An exposed carboxylate needs hydrogen-bond donors to replace the water it gives up, while an exposed aromatic ring needs nonpolar cover. This site on a demethylase from Bacillota, possibly a single domain of the protein, sets an antibody Fv both problems at once. All structures and rankings here are predictions, with no affinity measurements behind them.

Target: MSIRKMKIQQGYIVYQIPAEEIVKLREADCFGNLCDSCNQTIEDTYYIPVLNWGMCKKCFDEWKETAIFYKEDTDFEELNIHWIEKWCDRLNISMTNTTFH

Starting Fv: VH: EVQLLESGGGLVQPGGSLRLSCAASGFTFSDYAMSWVRQAPGKGLEWVSSISREGGFTYYADSVKGRFTISRDNSKNTLYLQMNSLRAEDTAVYYCAREIQSSGPPSGQADVWGQGTTVTVSS VL: QAVLTQPASLSASPGASASLTCTLRSGISVGHRMIYWYQQKPGSPPQYLLRYFSDSIKQQGSGVPSRFSGSKDASANAGILLISGLQSEDEADYYCMIQYGNDGVFGGGTKLTVL

Modelled complex:
């Protein structure tokens, strides 16, 4: 129902965007309908600010297993966190924070 | 077959204007962000501008900000670049490109390129 | 301080391998960048070869032979394009590209000569 903002074990922020909410972001021109990793059509989307990508669950799970924290990427991640949260605010899309794991 | 065909290049004096067009076919144009990339004679590739699928987001290289405007008309499957206040440094082949990336701000990660159109800025 | 640095030229023999590097400037980590690779032959537009993030997240361009592959050298902070089994048709300019902030950024290009 709402977007889940979560932090993976390596310390990166990820937004799990359910199909209901991704439609609103697509209508606002923020997201397309393809996984940026595999190019397959997706509905439920994992947005990964440090990559600036929307991924399907399969590609996200694979990335999460191999992701490595690099301090040098913090500024790029923060830029894209600001971008997605600004648009969610403008569209009145709520988020739940999930700390984890 | 995916195709991108640029037009509108030519010879123009410094301070002049040109409008480039790029006709797209063989894919759903509105599903893709688009970009312009240029190449000066004997030089490498330089990203110029990107536009999101519906035109809601536009981004420009610092060298062209305030002078160039990217736009698109999804009903005509056409990408545009309006170039004003042209300088000799803008002389290049200008390529239309379809971006791979589906989500987030577009930034020129292209998978399909047009043939290019040549812009020459000379007195 | 260019964002991406590529050697200007590289030579290799037919049938050998070429390793083309794309080095990111200090302060940008190769580990969380998708590296895009393009081939350009004289008089032609660039063609997309592949993108590489990791062995599990990568894409070969349509029709691009499997002898073209991507990798990364984290200790050198570099993306790598490997071309094995070099053919005379591989003689071209090769560009790497990343997203950097809201910008697309290309390397300066490497001219590969196949002797």
């Amino acid at each position: 129902m709402s977007i889940r903002k979560m932090k993976i074990q390596q310390g990166y922020i990820v937004y799990q965007i359910p199909a209901e909410e991704i439609v609103k972001l697509r209508e606002a021109d923020c997201f397309g309908n393809l996984c940026d990793s595999c190019n397959q059509t997706i509905e439920d989307t994992y947005y990964i600010p440090v990559l600036n990508w929307g991924m399907c669950k399969k590609c996200f799970d694979e990335w999460k297993e191999t992701a490595i924290f690099y301090k040098e990427d913090t500024d790029f991640e923060e830029l894209n966190i600001h971008w997605i949260e600004k648009w969610c605010d403008r569209l009145n899309i709520s988020m739940t924070n999930t700390t984890f794991h | 077959e995916v195709q991108l065909l640029e037009s509108g290049g030519g010879l123009v004096q410094p301070g002049g204007s040109l409008r480039l067009s790029c006709a797209a076919s063989g894919f759903t144009f509105s599903d893709y962000a688009m970009s312009w990339v240029r190449q000066a004679p004997g030089k490498g590739l330089e990203w110029v501008s990107s536009i999101s699928r519906e035109g809601g987001f536009t981004y420009y290289a610092d060298s062209v900000k305030g002078r160039f405007t990217i736009s698109r008309d999804n009903s005509k499957n056409t990408l545009y670049l309006q170039m004003n206040s042209l300088r000799a440094e803008d002389t290049a082949v200008y390529y239309c490109a379809r971006e791979i990336q589906s989500s987030g701000p577009p930034s020129g990660q292209a998978d399909v390129w047009g043939q290019g159109t040549t812009v020459t800025v000379s007195s | 301080q260019a964002v991406l640095t590529q050697p200007a030229s590289l030579s290799a023999s037919p049938g050998a391998s070429a390793s083309l590097t794309c080095t990111l400037r200090s302060g940008i980590s190769v580990g969380h960048r998708m590296i895009y690779w393009y081939q350009q032959k004289p008089g032609s537009p660039p063609q997309y070869l592949l993108r590489y993030f990791s062995d599990s997240i990568k894409q070969q361009g349509s029709g691009v032979p499997s002898r073209f592959s991507g990798s990364k050298d984290a200790s050198a902070n570099a993306g790598i394009l490997l071309i094995s089994g070099l053919q005379s048709e591989d003689e071209a300019d090769y560009y790497c590209m990343i997203q950097y902030g809201n910008d697309g950024v290309f390397g300066g290009g490497t001219k590969l000569t196949v002797l």

H: and L: mark the antibody's heavy and light chains, each numbered sequentially; target residues have no prefix. Each mutant is compared with the parent sequence, the best design so far, and its edits are kept only where stated.

The first mutant combines H:Arg53Gly, L:Gly27Asn and L:Met34Ile, and ranks lower. H:Gly53 loses the arginine's backbone hydrogen bond to Asp29 and its contact with Gly32. The light-chain positions keep their partners, so suspicion falls on the CDR-H2 edit, although it is not isolated.

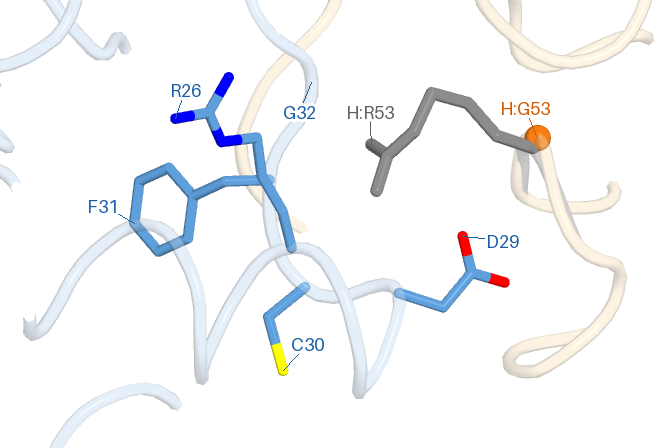
H:Arg53Gly near Asp29 and Gly32, with the old side chain gray, the new residue orange and the target blue. The close-ups each come from a single predicted structure, whose polar contacts are dashed; the description keeps to bonds found in a majority of the models.

L:Ile57Asn ranks about level with the parent sequence. This CDR-L2 residue stays against Trp53 and exchanges Trp63 for Ser37, suggesting that it need not be hydrophobic.

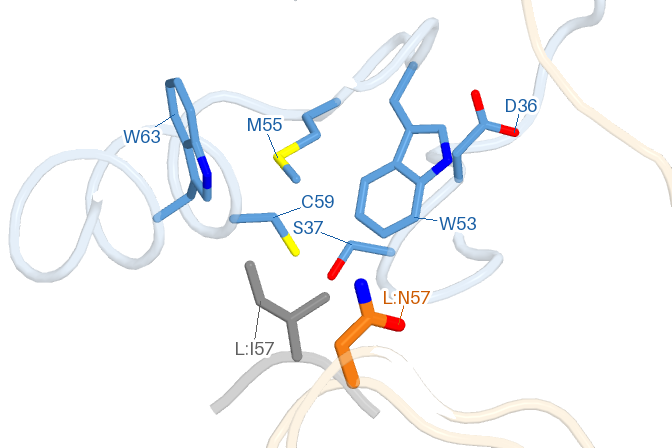
L:Ile57Asn beside Ser37, Trp53 and Trp63.

H:Ser52Asp ranks far worse. A hydroxyl that hydrogen-bonds to Asp29 gives way to a second carboxylate, and the backbone bonds from H:Gly55 and H:Gly56 to Asp29 disappear. Repulsion probably disrupts the cradle of donors that CDR-H2 offers this acid.

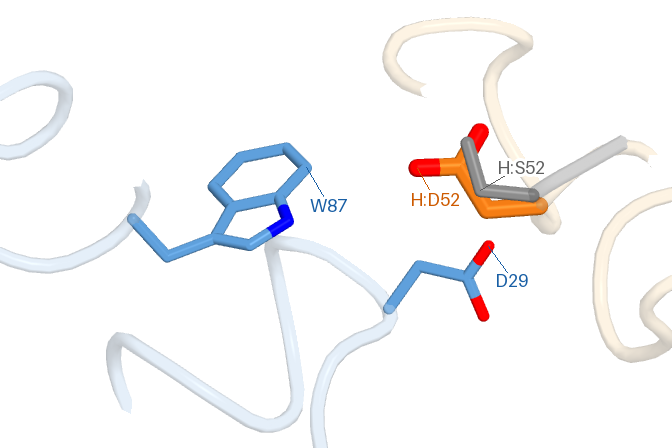
H:Ser52Asp with Asp29 and Trp87, the old binder overlaid on the new pose.

Together, H:Arg53His, L:Ile57Val, L:Gly101Trp and L:Asn102Met leave the rank about unchanged. The larger CDR-L3 residues reach Asp75 and Leu79, and the valine retains Trp53, but the histidine loses the backbone bond to Asp29. Gains and losses may cancel.

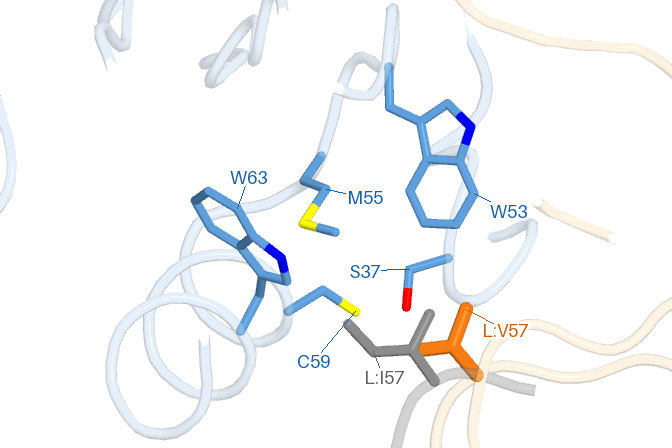
L:Ile57Val among Ser37, Trp53 and Trp63.

With H:Ser102Thr, H:Pro106Ser and L:His32Ile, the mutant ranks higher and becomes the parent sequence. In CDR-L1, isoleucine gives up hydrogen bonds to Tyr12 and the Ile68 backbone but meets the nonpolar Val50 and Leu51. In CDR-H3, H:Thr102 trades its hydrogen bonds for packing against Asp36, while H:Ser106 has no lasting partner. Hydrophobic burial may explain the gain, but no single edit can claim it.

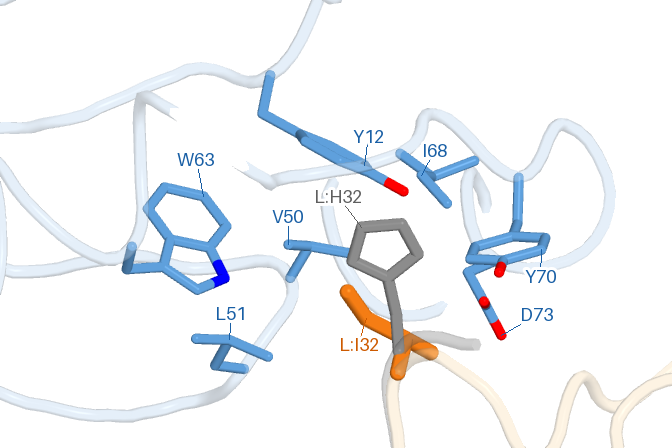
L:His32Ile with Tyr12, Val50, Leu51 and Asp73.

A mutant carrying H:Arg53Phe, H:Gln101Tyr, L:Arg51Phe and L:Ile57Thr ranks far lower. The new rings find Phe31, Gly32, Asp36 and Trp53, but L:Arg51's hydrogen bond to Asn39 is gone and L:Thr57 leaves Ser37 and Trp53. The whole antibody shifts, which obscures the cause.

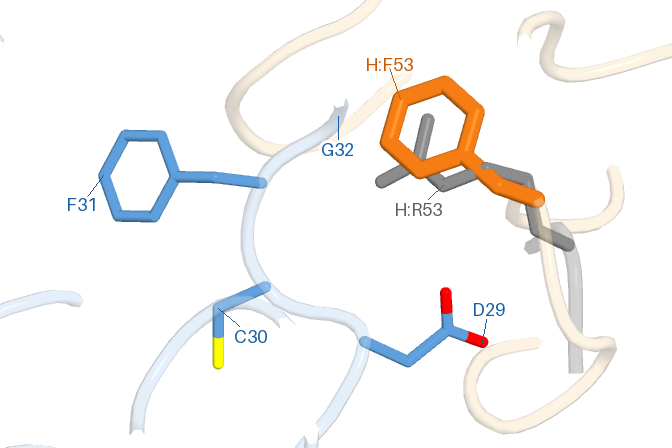
H:Arg53Phe near Asp29, Phe31 and Gly32.

H:Arg53Lys, H:Glu54Arg, L:Ser29Gly and L:Gln99Tyr rank worse as a set. H:Arg54 gains a bond to the Glu27 backbone, but H:Lys53 loses the backbone bond to Asp29, L:Gly29 releases Tyr70 and Glu72, and L:Tyr99 finds no steady partner. The losses appear to dominate.

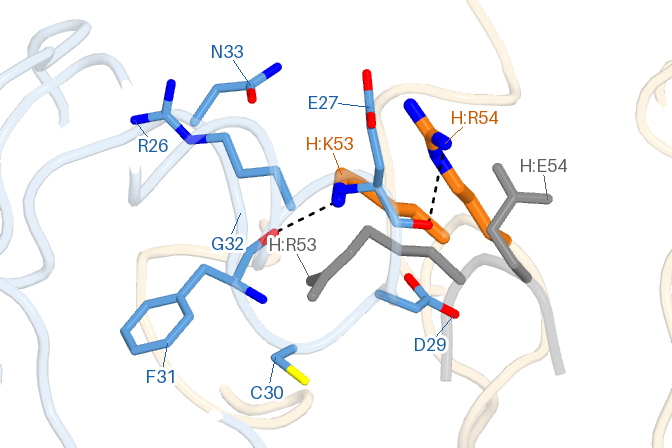
H:Arg53Lys and H:Glu54Arg beside Glu27 and Asp29.

H:Pro105Leu makes little difference to the rank. Leucine preserves both the backbone bond to Asn52 and the contact with Trp83, so the proline ring seems dispensable.

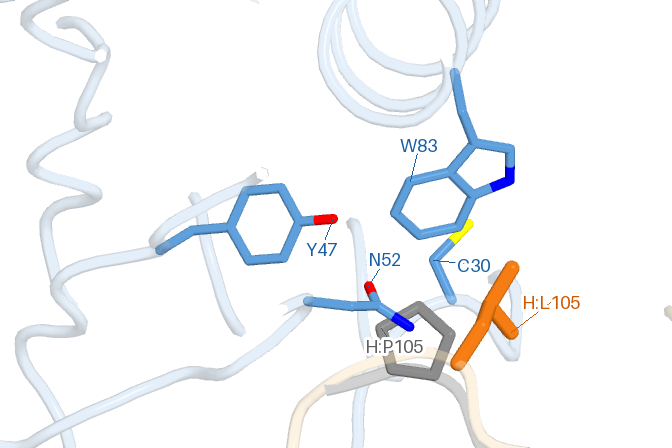
H:Pro105Leu with Asn52 and Trp83.

L:Ile32Asn ranks better and is carried forward. The amide hydrogen-bonds to Tyr12 and Asp73, which isoleucine only rests against, and it lies against Leu51 and Tyr70. A compact polar group plausibly satisfies the hydroxyl and carboxylate while still fitting among their nonpolar neighbors.

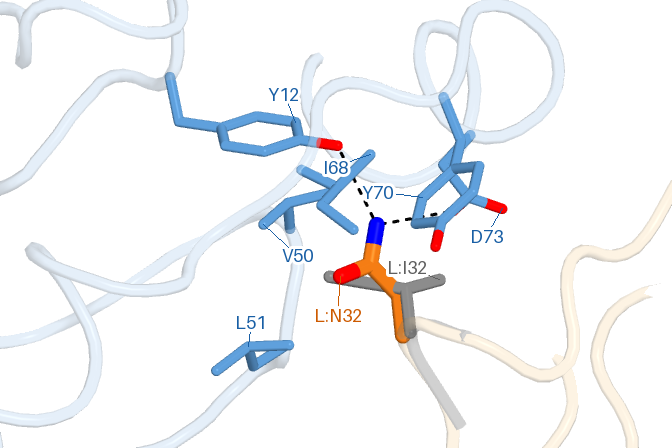
L:Ile32Asn among Tyr12, Leu51, Tyr70 and Asp73.

The L:Phe53Leu mutant ranks lower. Phenylalanine spans Leu51, Trp53 and Trp63, whereas leucine reaches only Leu51. Covering the tryptophans apparently takes a broad aromatic face.

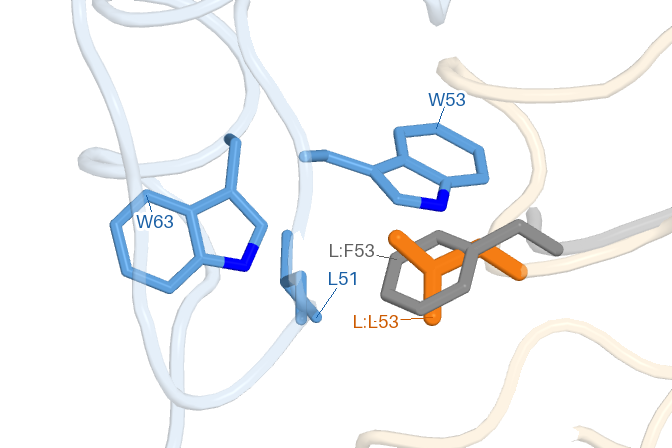
L:Phe53Leu beside Leu51, Trp53 and Trp63.

Combining H:Glu54Leu, H:Ile100Leu, H:Gln101Leu and H:Pro105Gln gives a mutant that ranks higher, and all four enter the parent sequence. H:Gln105 keeps Asn52 and Trp83 and adds a hydrogen bond to Asn80. H:Leu54 holds Asp29 as before while removing a nearby negative charge. Either could help, though neither is tested alone. H:Leu101 moves from Leu34 to Asp36, and H:Leu100 merely grazes Asn39.

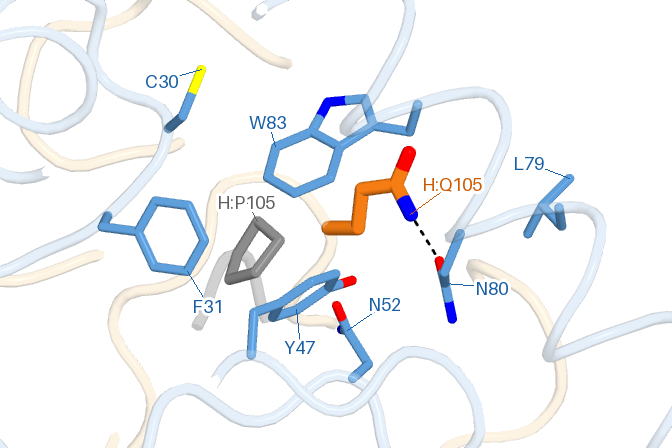
H:Pro105Gln with Asn52, Asn80 and Trp83.

The rank holds roughly steady with H:Ser52Lys, H:Arg53Asn, H:Ser103Asn and L:Gly27Lys. Asp29 loses its serine hydrogen bond and the salt bridge that H:Arg53 now makes in the parent sequence. H:Asn103 may compensate by bonding to Asp36 and the backbones of Gly32, Leu34 and Gly54. L:Lys27 remains peripheral.

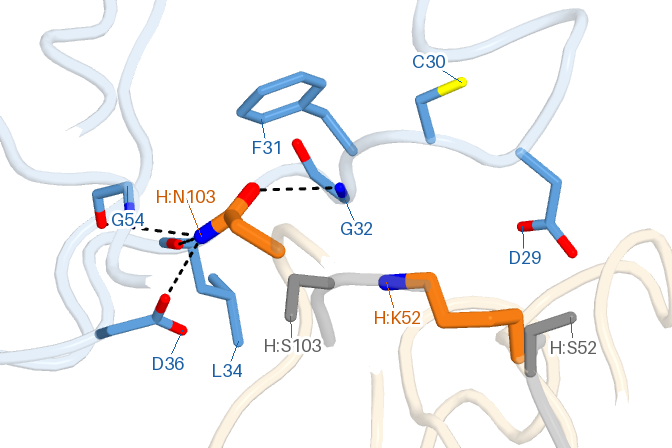
H:Ser103Asn and H:Ser52Lys near Asp29, Gly32, Leu34 and Asp36.

H:Asp31Arg, H:Leu54Asn and H:Gly56Asp together rank worse. The backbone bonds to Asp29 survive, and H:Arg31 has no stable contact. H:Asp56, however, brings a carboxylate close to Asp29, making repulsion the likeliest explanation.

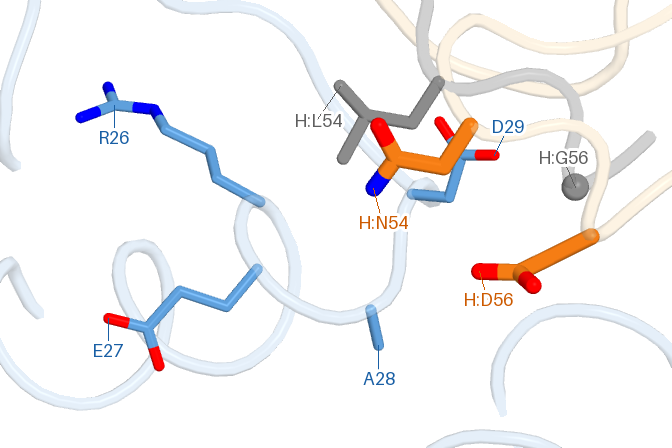
H:Leu54Asn and H:Gly56Asp beside Glu27 and Asp29.

The mutant with H:Gly104Asp, H:Ser106Tyr and L:Phe53Asn ranks far worse. H:Asp104 approaches the like charge of Asp29 from CDR-H3, and L:Asn53 abandons both tryptophans. Either change could outweigh the new contact between H:Tyr106 and Phe76.

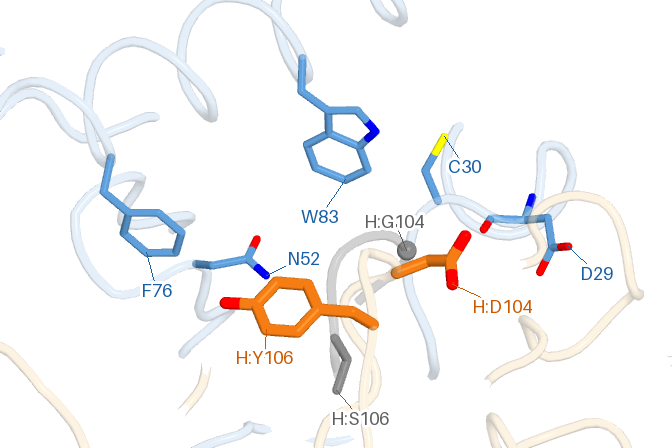
H:Gly104Asp and H:Ser106Tyr with Asp29, Cys30 and Phe76.

With H:Ser52Ile, H:Leu100Trp, H:Ser106Met and L:Asn32Tyr, the design ranks much lower. H:Ile52 lacks a side-chain donor for Asp29, and L:Tyr32 spreads over its neighbors without bonding to Tyr12 or Asp73. The CDR-H3 edits add almost no contact. Bulk seems a poor substitute for these hydrogen bonds.

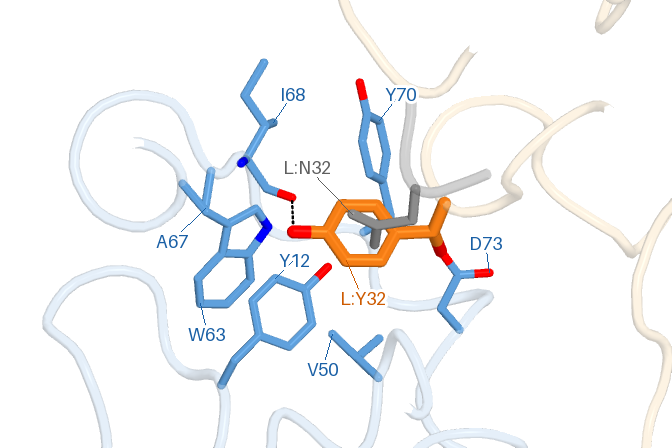
L:Asn32Tyr among Tyr12, Ile68, Tyr70 and Asp73.

L:Phe53Tyr ranks about the same as the parent sequence. The ring still covers Leu51, Trp53 and Trp63, and an added hydrogen bond to Trp63 brings no evident benefit. This supports the aromatic face as the feature that matters.

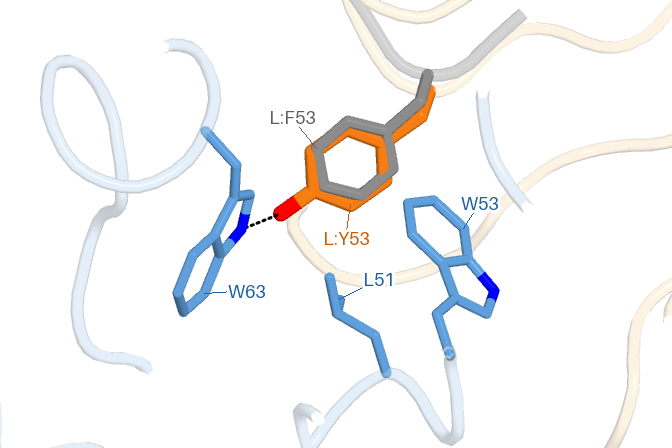
L:Phe53Tyr beside Leu51, Trp53 and Trp63.

H:Ser52His, H:Phe57Asn, L:Asn32Met and L:Arg33His jointly rank far lower. Both new heavy-chain residues bond to the Asp29 backbone, but the phenylalanine's cover of Cys30, Trp83 and Trp87 is lost. In CDR-L1, methionine forfeits the bonds to Tyr12 and Asp73, and histidine the salt bridge to Asp73. The cost may be spread over both chains.

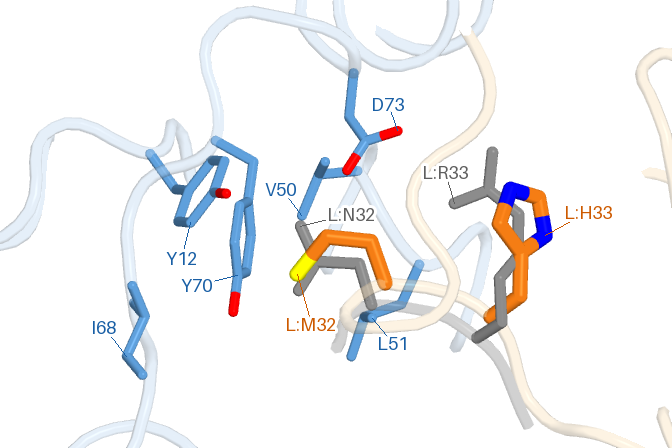
L:Asn32Met and L:Arg33His with Tyr12, Tyr70 and Asp73.

A mutant bearing H:Asp31Gly, H:Arg53Gln, H:Phe57Leu and L:Gly31Tyr ranks worse. H:Gln53 keeps only its backbone bond to Asp29, H:Leu57 keeps only Trp87, and H:Gly31 has no steady contact. L:Tyr31 gains Ile68, Tyr70 and a bond to the Thr66 backbone, but L:Asn32 parts from Leu51 and Tyr70. The new contacts apparently fail to repay the old.

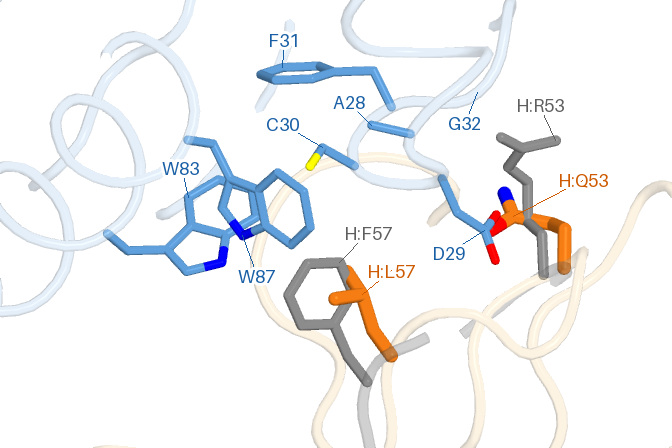
H:Phe57Leu and H:Arg53Gln near Asp29, Trp83 and Trp87.

The best design overall carries H:Glu54Leu, H:Ile100Leu, H:Gln101Leu, H:Ser102Thr, H:Pro105Gln, H:Pro106Ser and L:His32Asn. It ranks far higher than the starting Fv, and its interface is predicted with confidence.

Final Fv: VH: EVQLLESGGGLVQPGGSLRLSCAASGFTFSDYAMSWVRQAPGKGLEWVSSISRLGGFTYYADSVKGRFTISRDNSKNTLYLQMNSLRAEDTAVYYCARELLTSGQSSGQADVWGQGTTVTVSS VL: QAVLTQPASLSASPGASASLTCTLRSGISVGNRMIYWYQQKPGSPPQYLLRYFSDSIKQQGSGVPSRFSGSKDASANAGILLISGLQSEDEADYYCMIQYGNDGVFGGGTKLTVL

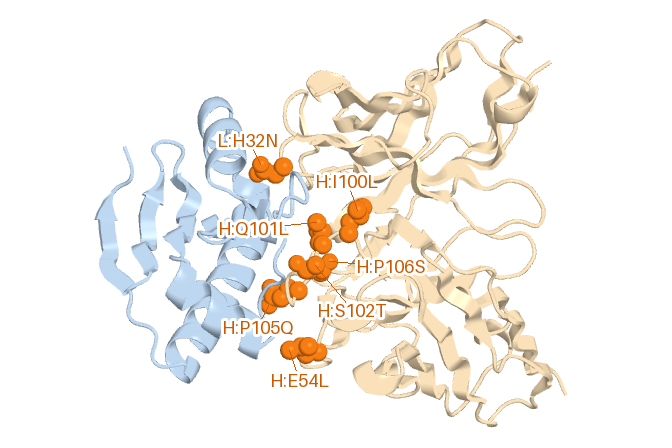
The final complex, with the target pale blue, the antibody pale orange and side chains that differ from the start as orange spheres.

The predictions favor a binder that surrounds Asp29 with donors: the hydroxyl of H:Ser52, the charged side chain of H:Arg53 and the CDR-H2 backbone through H:Gly56. They favor aromatic cover for the tryptophans, with phenylalanine or tyrosine at L:53 over Trp53 and Trp63, and a small amide at L:32 for Tyr12 and Asp73. Support for H:Phe57 over Trp83 and Trp87, L:Arg33 beside Asp73 and H:Gln105 beside Asn80 is weaker, coming from combined edits, while L:57 tolerates some variety. They disfavor acids near Asp29, most clearly at H:52 and probably at H:56 and H:104, along with loss of the ring at L:53 and, less certainly, bulk that displaces the hydrogen bonds of L:Asn32.